Researcher: The target is a glutaredoxin domain-containing protein from Phaeomonas parva.

Target sequence: MAEEETKVAAEAAGAAEEQAKGKCILLVSSTPHTQAHEKHTARGRAVLQARKIVYEEVDGANEENRELRNELFAISGKRGLYPQFFIAYGGHYFFAGDWEKIESLNEMVELDEATIASIKSADPDFLTLDELFGTCERAA

Starting nanobody: QVQLQESGGGLVQAGGSLRLSCAASGSVSSFYFMTWYRQAPGKQREWVATMLNPTNINYASSVEGRFTLSRDNAKNTVYLQMNSLKPEDTAVYYCNLLDSDGDYWGQGTQVTVSS

The two are predicted to dock like this:
Amino acid sequence: MAEEETKVAAEAAGAAEEQAKGKCILLVSSTPHTQAHEKHTARGRAVLQARKIVYEEVDGANEENRELRNELFAISGKRGLYPQFFIAYGGHYFFAGDWEKIESLNEMVELDEATIASIKSADPDFLTLDELFGTCERAA
Amino acid sequence: QVQLQESGGGLVQAGGSLRLSCAASGSVSSFYFMTWYRQAPGKQREWVATMLNPTNINYASSVEGRFTLSRDNAKNTVYLQMNSLKPEDTAVYYCNLLDSDGDYWGQGTQVTVSS
């Protein structure tokens, strides 16, 4: 009984560990509908690169990605908008934010700890940019 | 390291409710993903729900509208409120925590829903 329960937990841990680290996913379009989408995508890449967050791009305009793109849009509820940021973990995707949220968090990177603590006191759901992507791999 | 302890499982009649808890102890980060999985006998493990924070919660379609995740940050505990339970919800429920150091698993809690 105890070994069997431990074995099931270990199997679950093994499967999760094979995909365990969060992967930052940037949903982009190689054929952007607007210049704003193109500009925001370039800035999103710059934000991730500046914070040394390792990420993979998913090109929503690529037909091979149609099913994944549609799944990502369903998760965020923001169909047809680019870029969008996700974290892949455990075979599933989690919406981290659109460009407005990520840019807003990027603007807060320079705030001191006391100010961040005050923001978190007023909004317990608040995460800094580094916390939001804290499970993701960082570049050297 | 982090240790996870699930609780709140048990036997309940269809249509009933249970609240599962996943309490995290040890060197818990201020930030983590918390996920519930379930596994019924003879079936593959099924993802149930994941919380990044209280406003970023994803549910499996089979439980959406019936199950609700919430958390108590002061206690490092996540709750899975399960309403309108069905016999097909019968499973061992496991919690998983992912933080910057890696992921951790509890040993599971049995939920049995009788018809």

Modeller: All structures and binding effects discussed here are computed, not measured.

Researcher: Numbering each chain sequentially, what do p.Phe33Tyr and p.Asn96Gln do to the nanobody?

Modeller: That design ranks lower than the start. In the original binder, Phe33 in CDR1 rests against target Ile87, Tyr89 and Thr135, and Asn96 in CDR3 hydrogen-bonds to target Tyr89. The added hydroxyl or the longer amide may fit poorly, but there is no reliable pose to check.

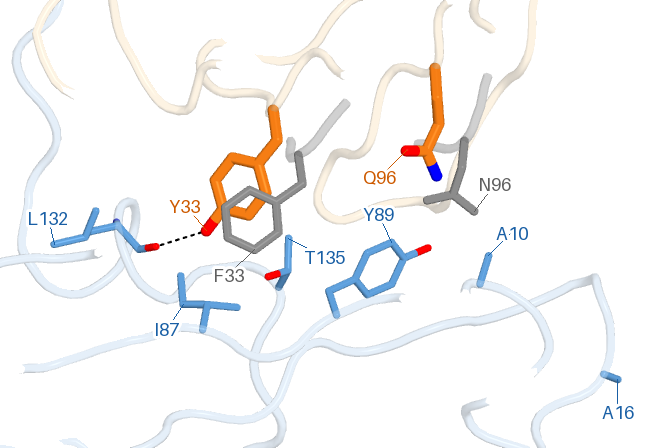
Mutations p.Phe33Tyr and p.Asn96Gln, with old side chains in gray, new ones in orange, and target residues including Ile87, Tyr89 and Thr135 in blue. Here and below, any dashes link polar atoms that lie close in one sampled model; some don't hold up in repeat predictions, and the text doesn't count them.

Researcher: What about p.Thr50Leu with p.Leu98Val?

Modeller: The pair underperforms the start in silico. Binder Thr50 in CDR2 originally meets target Phe94, while Leu98 in CDR3 lies against target Tyr89 and Thr135. One side chain grows and the other shortens, but their new contacts cannot be assigned with confidence.

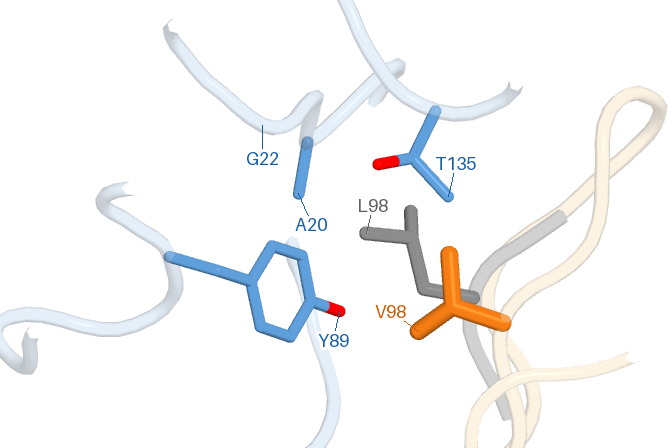
Mutation p.Leu98Val, with target Tyr89 and Thr135.

Researcher: And p.Phe31Arg with p.Phe33Trp, both in CDR1?

Modeller: This scores below the start. Binder Phe31 only grazes target Leu127, whereas Phe33 sits on the target patch around Ile87 and Tyr89. Tryptophan might crowd that patch, though the mutant's placement is too uncertain to say.

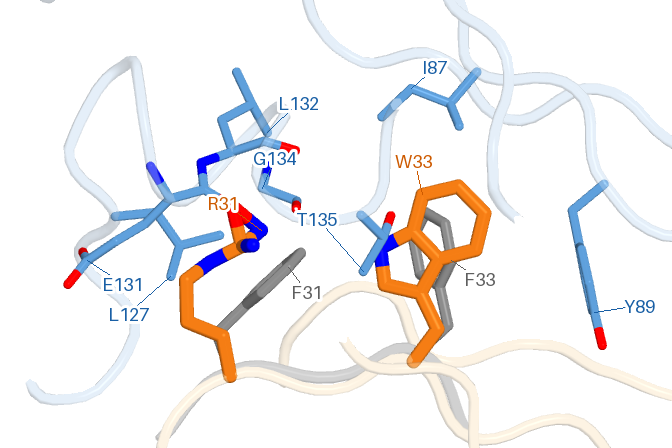
Mutations p.Phe31Arg and p.Phe33Trp, with target Ile87, Tyr89 and Leu127.

Researcher: How do p.Ser100Asp and p.Asp103Glu fare in CDR3?

Modeller: They are computed to be unfavorable relative to the start. Binder Ser100 and Asp103 make only glancing contact with target Gly134 and Ala20, respectively. No dependable pose emerges for the mutant, so the contacts leave the decline unexplained.

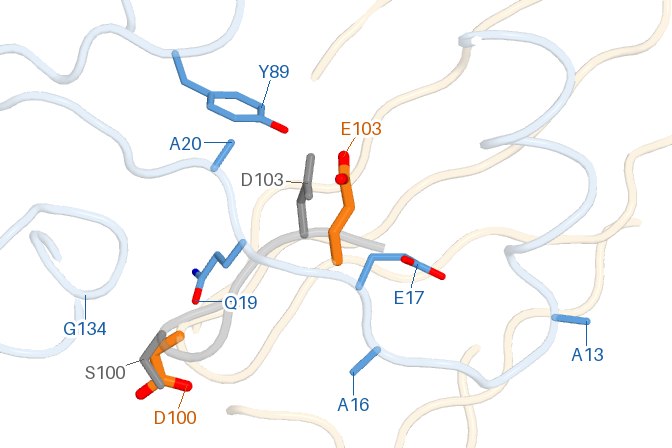
Mutations p.Ser100Asp and p.Asp103Glu, with target Glu17, Ala20 and Gly134.

Researcher: What happens with p.Asn58Tyr and p.Asn96Trp?

Modeller: The design ranks lower, so the start remains the working design. Binder Asn58 in CDR2 hydrogen-bonds to the target's Tyr93 backbone and touches its Phe94, while Asn96 bonds to target Tyr89. Bulky rings could disrupt what these small amides do, but the resulting geometry is unresolved.

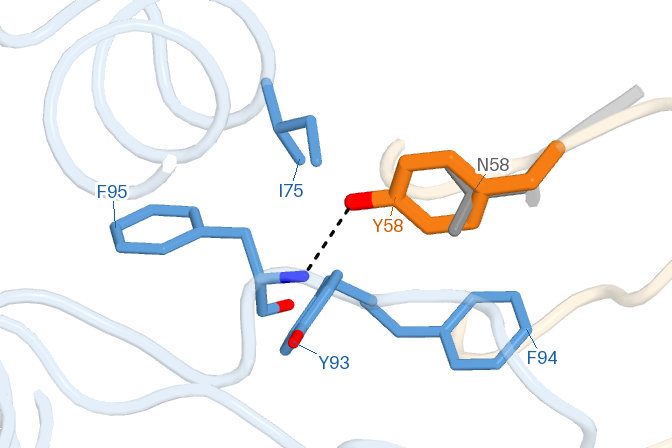
Mutation p.Asn58Tyr, with target Tyr93 and Phe94.

Researcher: What about p.Asn58Lys with p.Leu98Tyr?

Modeller: This far outperforms the start in silico and becomes the working design. Binder Tyr98 keeps leucine's contacts with target Tyr89 and Thr135 and adds Lys21, plausibly because the ring offers more surface. Lys58 stays against target Phe94 but lacks the bond to Tyr93. Elsewhere, binder Thr55 gains hydrogen bonds to target Asp125. Neither mutation can be credited alone.

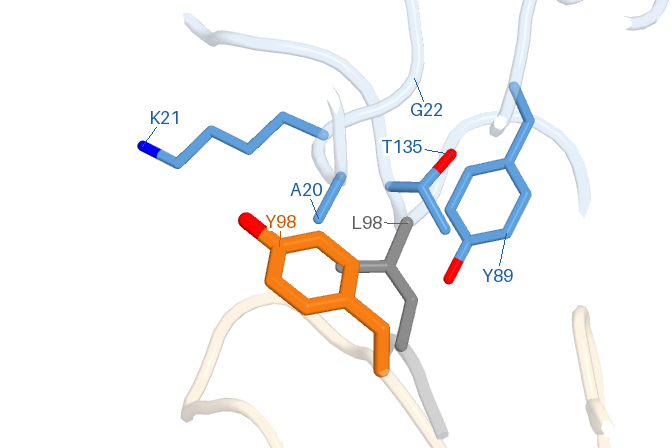
Mutation p.Leu98Tyr, with target Lys21, Tyr89 and Thr135.

Researcher: From there, what do p.Phe31Leu and p.Asn56Pro do?

Modeller: They are predicted to destabilize the complex greatly. Binder Leu31 gains packing against target Leu127, Leu132 and Thr135. In CDR2, however, proline removes Asn56's hydrogen bond to the target's Phe95 backbone and most of its contact with target Phe94. The pose shifts, and binder Thr50 and Leu52 lose contacts. A new salt bridge from binder Arg71 to target Asp125 apparently cannot compensate.

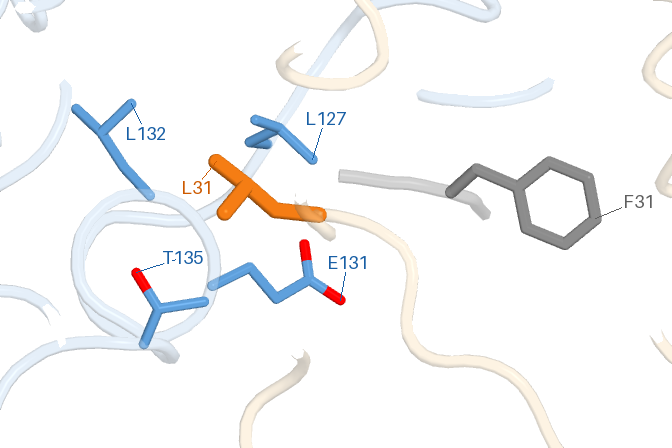
Mutation p.Phe31Leu, with the old binder overlaid on the new pose beside target Leu127, Leu132 and Thr135.

Researcher: And p.Phe33Ala with p.Leu52Phe?

Modeller: That scores far below the working design. Binder Ala33 retains only target Tyr89, giving up Ile87, Phe94 and Thr135. Phe52 in CDR2 reaches those same target residues, yet the binder shifts and loses hydrogen bonds to target Asp125. A ring at 52 seems unable to stand in for the ring at 33.

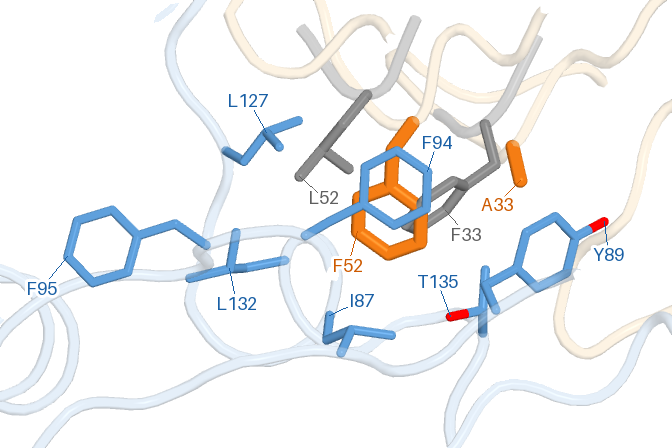
Mutations p.Phe33Ala and p.Leu52Phe, with target Ile87, Tyr89, Phe94 and Thr135.

Researcher: What if p.Leu52Phe comes with p.Phe31Asn?

Modeller: This design ranks higher, and both mutations join the working design. Where Phe31 merely brushes target Leu127, Asn31 settles against it and hydrogen-bonds to the target backbone at Glu131 and Leu132. Phe52 keeps target Phe94 and trades Leu127 for Ile87 and Leu132. As the pose shifts, contacts with target Asp125 are lost, while binder Tyr98 gains bonds to the target backbone at Gly22 and Thr135. Phe52 may suit this hydrophobic patch provided binder Phe33 remains.

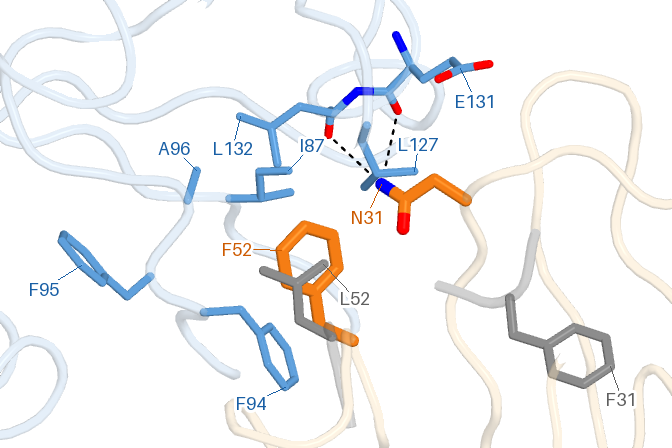
Mutations p.Phe31Asn and p.Leu52Phe, with target Ile87, Phe94, Glu131 and Leu132.

Researcher: How does p.Tyr98Leu with p.Ser100Thr compare?

Modeller: It is computed to be strongly unfavorable. Binder Leu98 still touches target Lys21, Tyr89 and Thr135, but tyrosine's hydrogen bonds disappear. Thr100 meets target Gly134 just as serine does. The pose moves, and binder Lys58 loses a bond to the target's Tyr93 backbone that the working design has. Packing alone may be insufficient at 98.

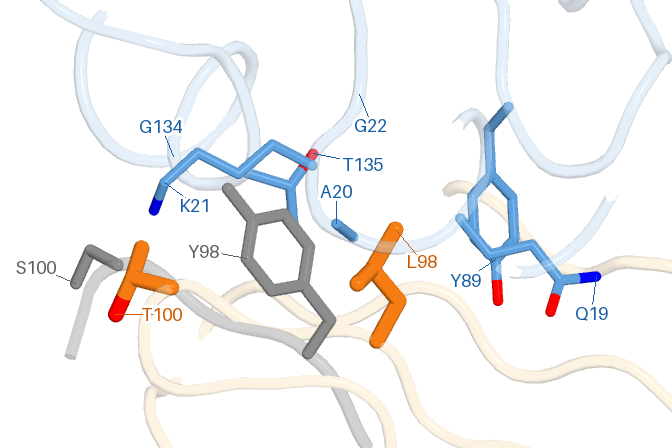
Mutations p.Tyr98Leu and p.Ser100Thr, with target Gly22, Tyr89, Gly134 and Thr135.

Researcher: What about p.Asn31Tyr and p.Lys58Asn?

Modeller: They underperform the working design in silico by a wide margin. Binder Tyr31 finds no stable contact, forfeiting asparagine's backbone bonds. Asn58 keeps target His92 and Phe94 but loses Ile75 and the Tyr93 bond. Binder Tyr98 also lets go of target Gly22. These losses seem to outweigh new contacts with target Asp125.

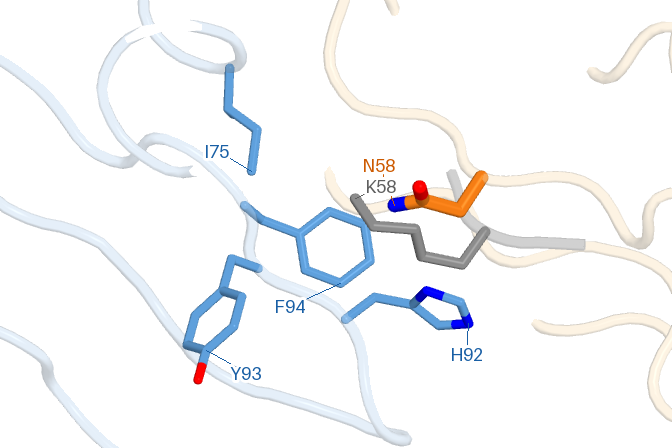
Mutation p.Lys58Asn, with target Ile75, His92, Tyr93 and Phe94.

Researcher: And p.Phe33Thr with p.Ser100Gln?

Modeller: The design ranks much lower, with no trustworthy pose. Threonine probably cannot cover target Ile87, Tyr89, Phe94 and Thr135 as the binder's Phe33 ring does. Replacing Ser100, which lies against target Gly134, may contribute too.

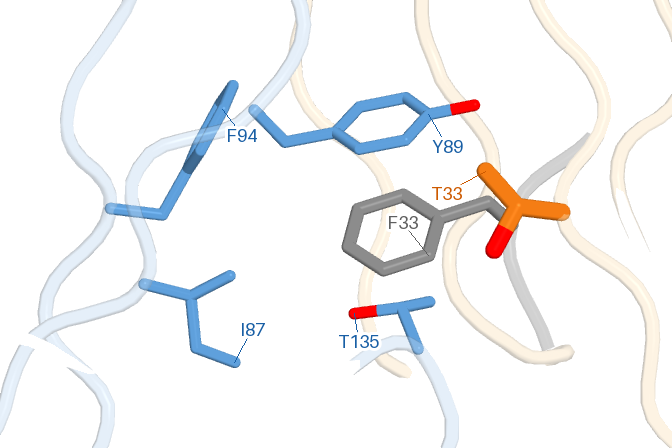
Mutation p.Phe33Thr, with target Ile87, Tyr89, Phe94 and Thr135.

Researcher: What comes of p.Lys58Gly with p.Tyr98Leu?

Modeller: The pair is predicted to destabilize the complex severely. Without a side chain, binder Gly58 loses target Ile75, His92 and Tyr93 and scarcely reaches Phe94. Leu98 preserves the packing and adds target Ala20, but again lacks tyrosine's hydrogen bonds. Either loss could matter.

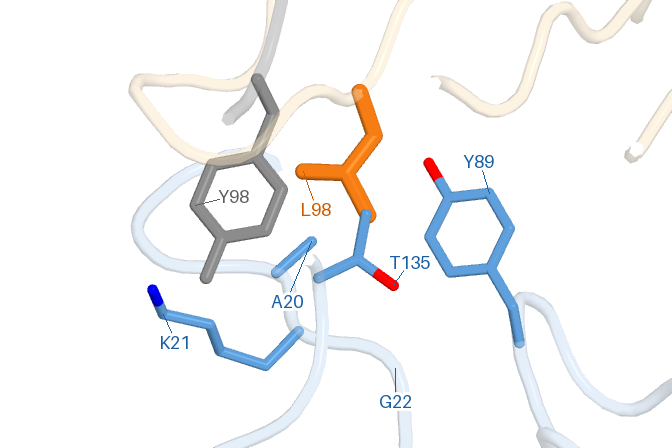
Mutation p.Tyr98Leu, with target Ala20, Lys21, Tyr89 and Thr135.

Researcher: How about p.Ser100Arg and p.Asp103His?

Modeller: This scores above the working design, and both are carried forward. Binder Asp103 only skims target Gln19, whereas His103 hydrogen-bonds to the target backbone at Glu17 and Ala20 and nestles against Glu17, Glu18 and Tyr89. Binder Tyr37 also gains target Glu17, though Lys58 loses target Ile75 and Arg100 hardly contacts target Gly134. Removing a negative charge beside glutamates plausibly helps, but the two mutations' effects are not separated.

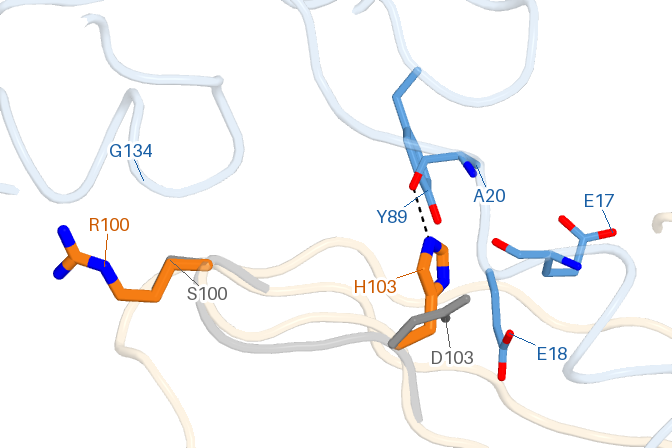
Mutations p.Ser100Arg and p.Asp103His, with the old binder overlaid on the new pose beside target Glu17, Glu18, Ala20 and Gly134.

Researcher: What do p.Asn31His and p.Lys58Glu do?

Modeller: Together they are computed to be highly unfavorable. Binder His31 still touches target Leu127 and Glu131 but makes none of asparagine's backbone bonds. Glu58 keeps target Phe94 while losing His92 and the Tyr93 bond. Both positions thus stop bonding to the target's main chain, a likely reason for the drop.

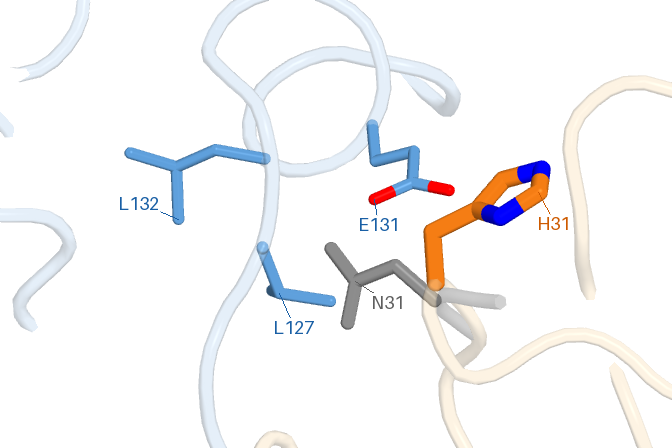
Mutation p.Asn31His, with target Leu127, Glu131 and Leu132.

Researcher: And p.Thr35Tyr with p.Tyr98Arg?

Modeller: That ranks far lower than the working design, and the binder docks differently. Arg98 leaves tyrosine's site around target Lys21, Tyr89 and Thr135 for target Thr6 and a salt bridge with Asp125. Binder position 35 in CDR1 swaps a faint contact with target Tyr89 for one with Pro124. The new charge pair appears a poor substitute for the original fit.

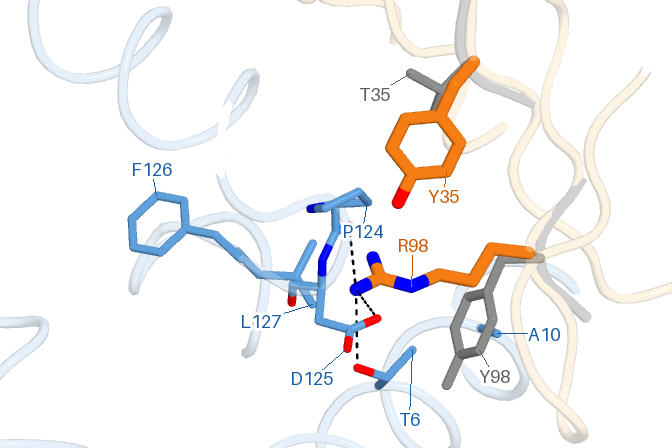
Mutations p.Thr35Tyr and p.Tyr98Arg, with the old binder overlaid on the new pose beside target Thr6, Pro124 and Asp125.

Researcher: Which design is best overall?

Modeller: The one carrying p.Phe31Asn, p.Leu52Phe, p.Asn58Lys, p.Leu98Tyr, p.Ser100Arg and p.Asp103His. It scores far above the start, and its interface is predicted with confidence.

Final sequence: QVQLQESGGGLVQAGGSLRLSCAASGSVSSNYFMTWYRQAPGKQREWVATMFNPTNIKYASSVEGRFTLSRDNAKNTVYLQMNSLKPEDTAVYYCNLYDRDGHYWGQGTQVTVSS

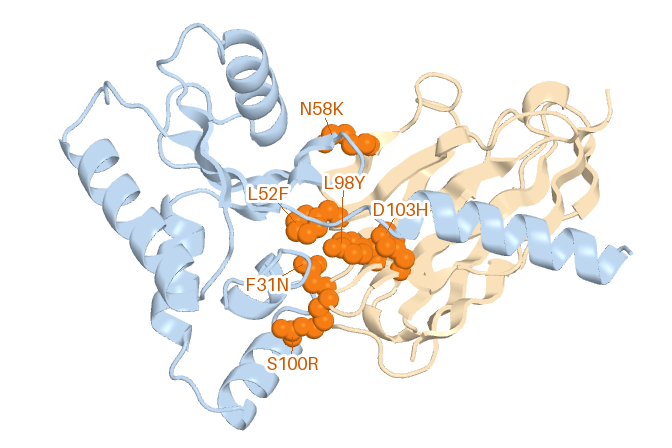
The whole final complex, with the target in pale blue, the binder in pale orange and side chains that differ from the start as orange spheres.

Researcher: What does this target want from a binder?

Modeller: The predictions favor an aromatic core, with binder Phe33 and Phe52 together covering target Ile87, Tyr89, Phe94 and Leu132, supported by binder Thr50 and Trp47.

Around it, they favor side chains that both pack and hydrogen-bond to the target backbone. Asn31 does this at target Glu131 and Leu132, Asn56 at target Phe95, Lys58 at target Tyr93, Tyr98 at target Gly22 and Thr135, and His103 at target Glu17 and Ala20. The binder's framework also engages target Glu17 through Tyr37, Trp105 and a salt bridge from Arg45. Binder Arg100 has little direct contact, so its role is unclear.

The predictions disfavor designs that replace Phe33, put proline at 56, use glycine or glutamate at 58, or give up the hydrogen bonds at 31 and 98, even when packing survives. Because the mutations come in pairs, each single-position preference remains an inference.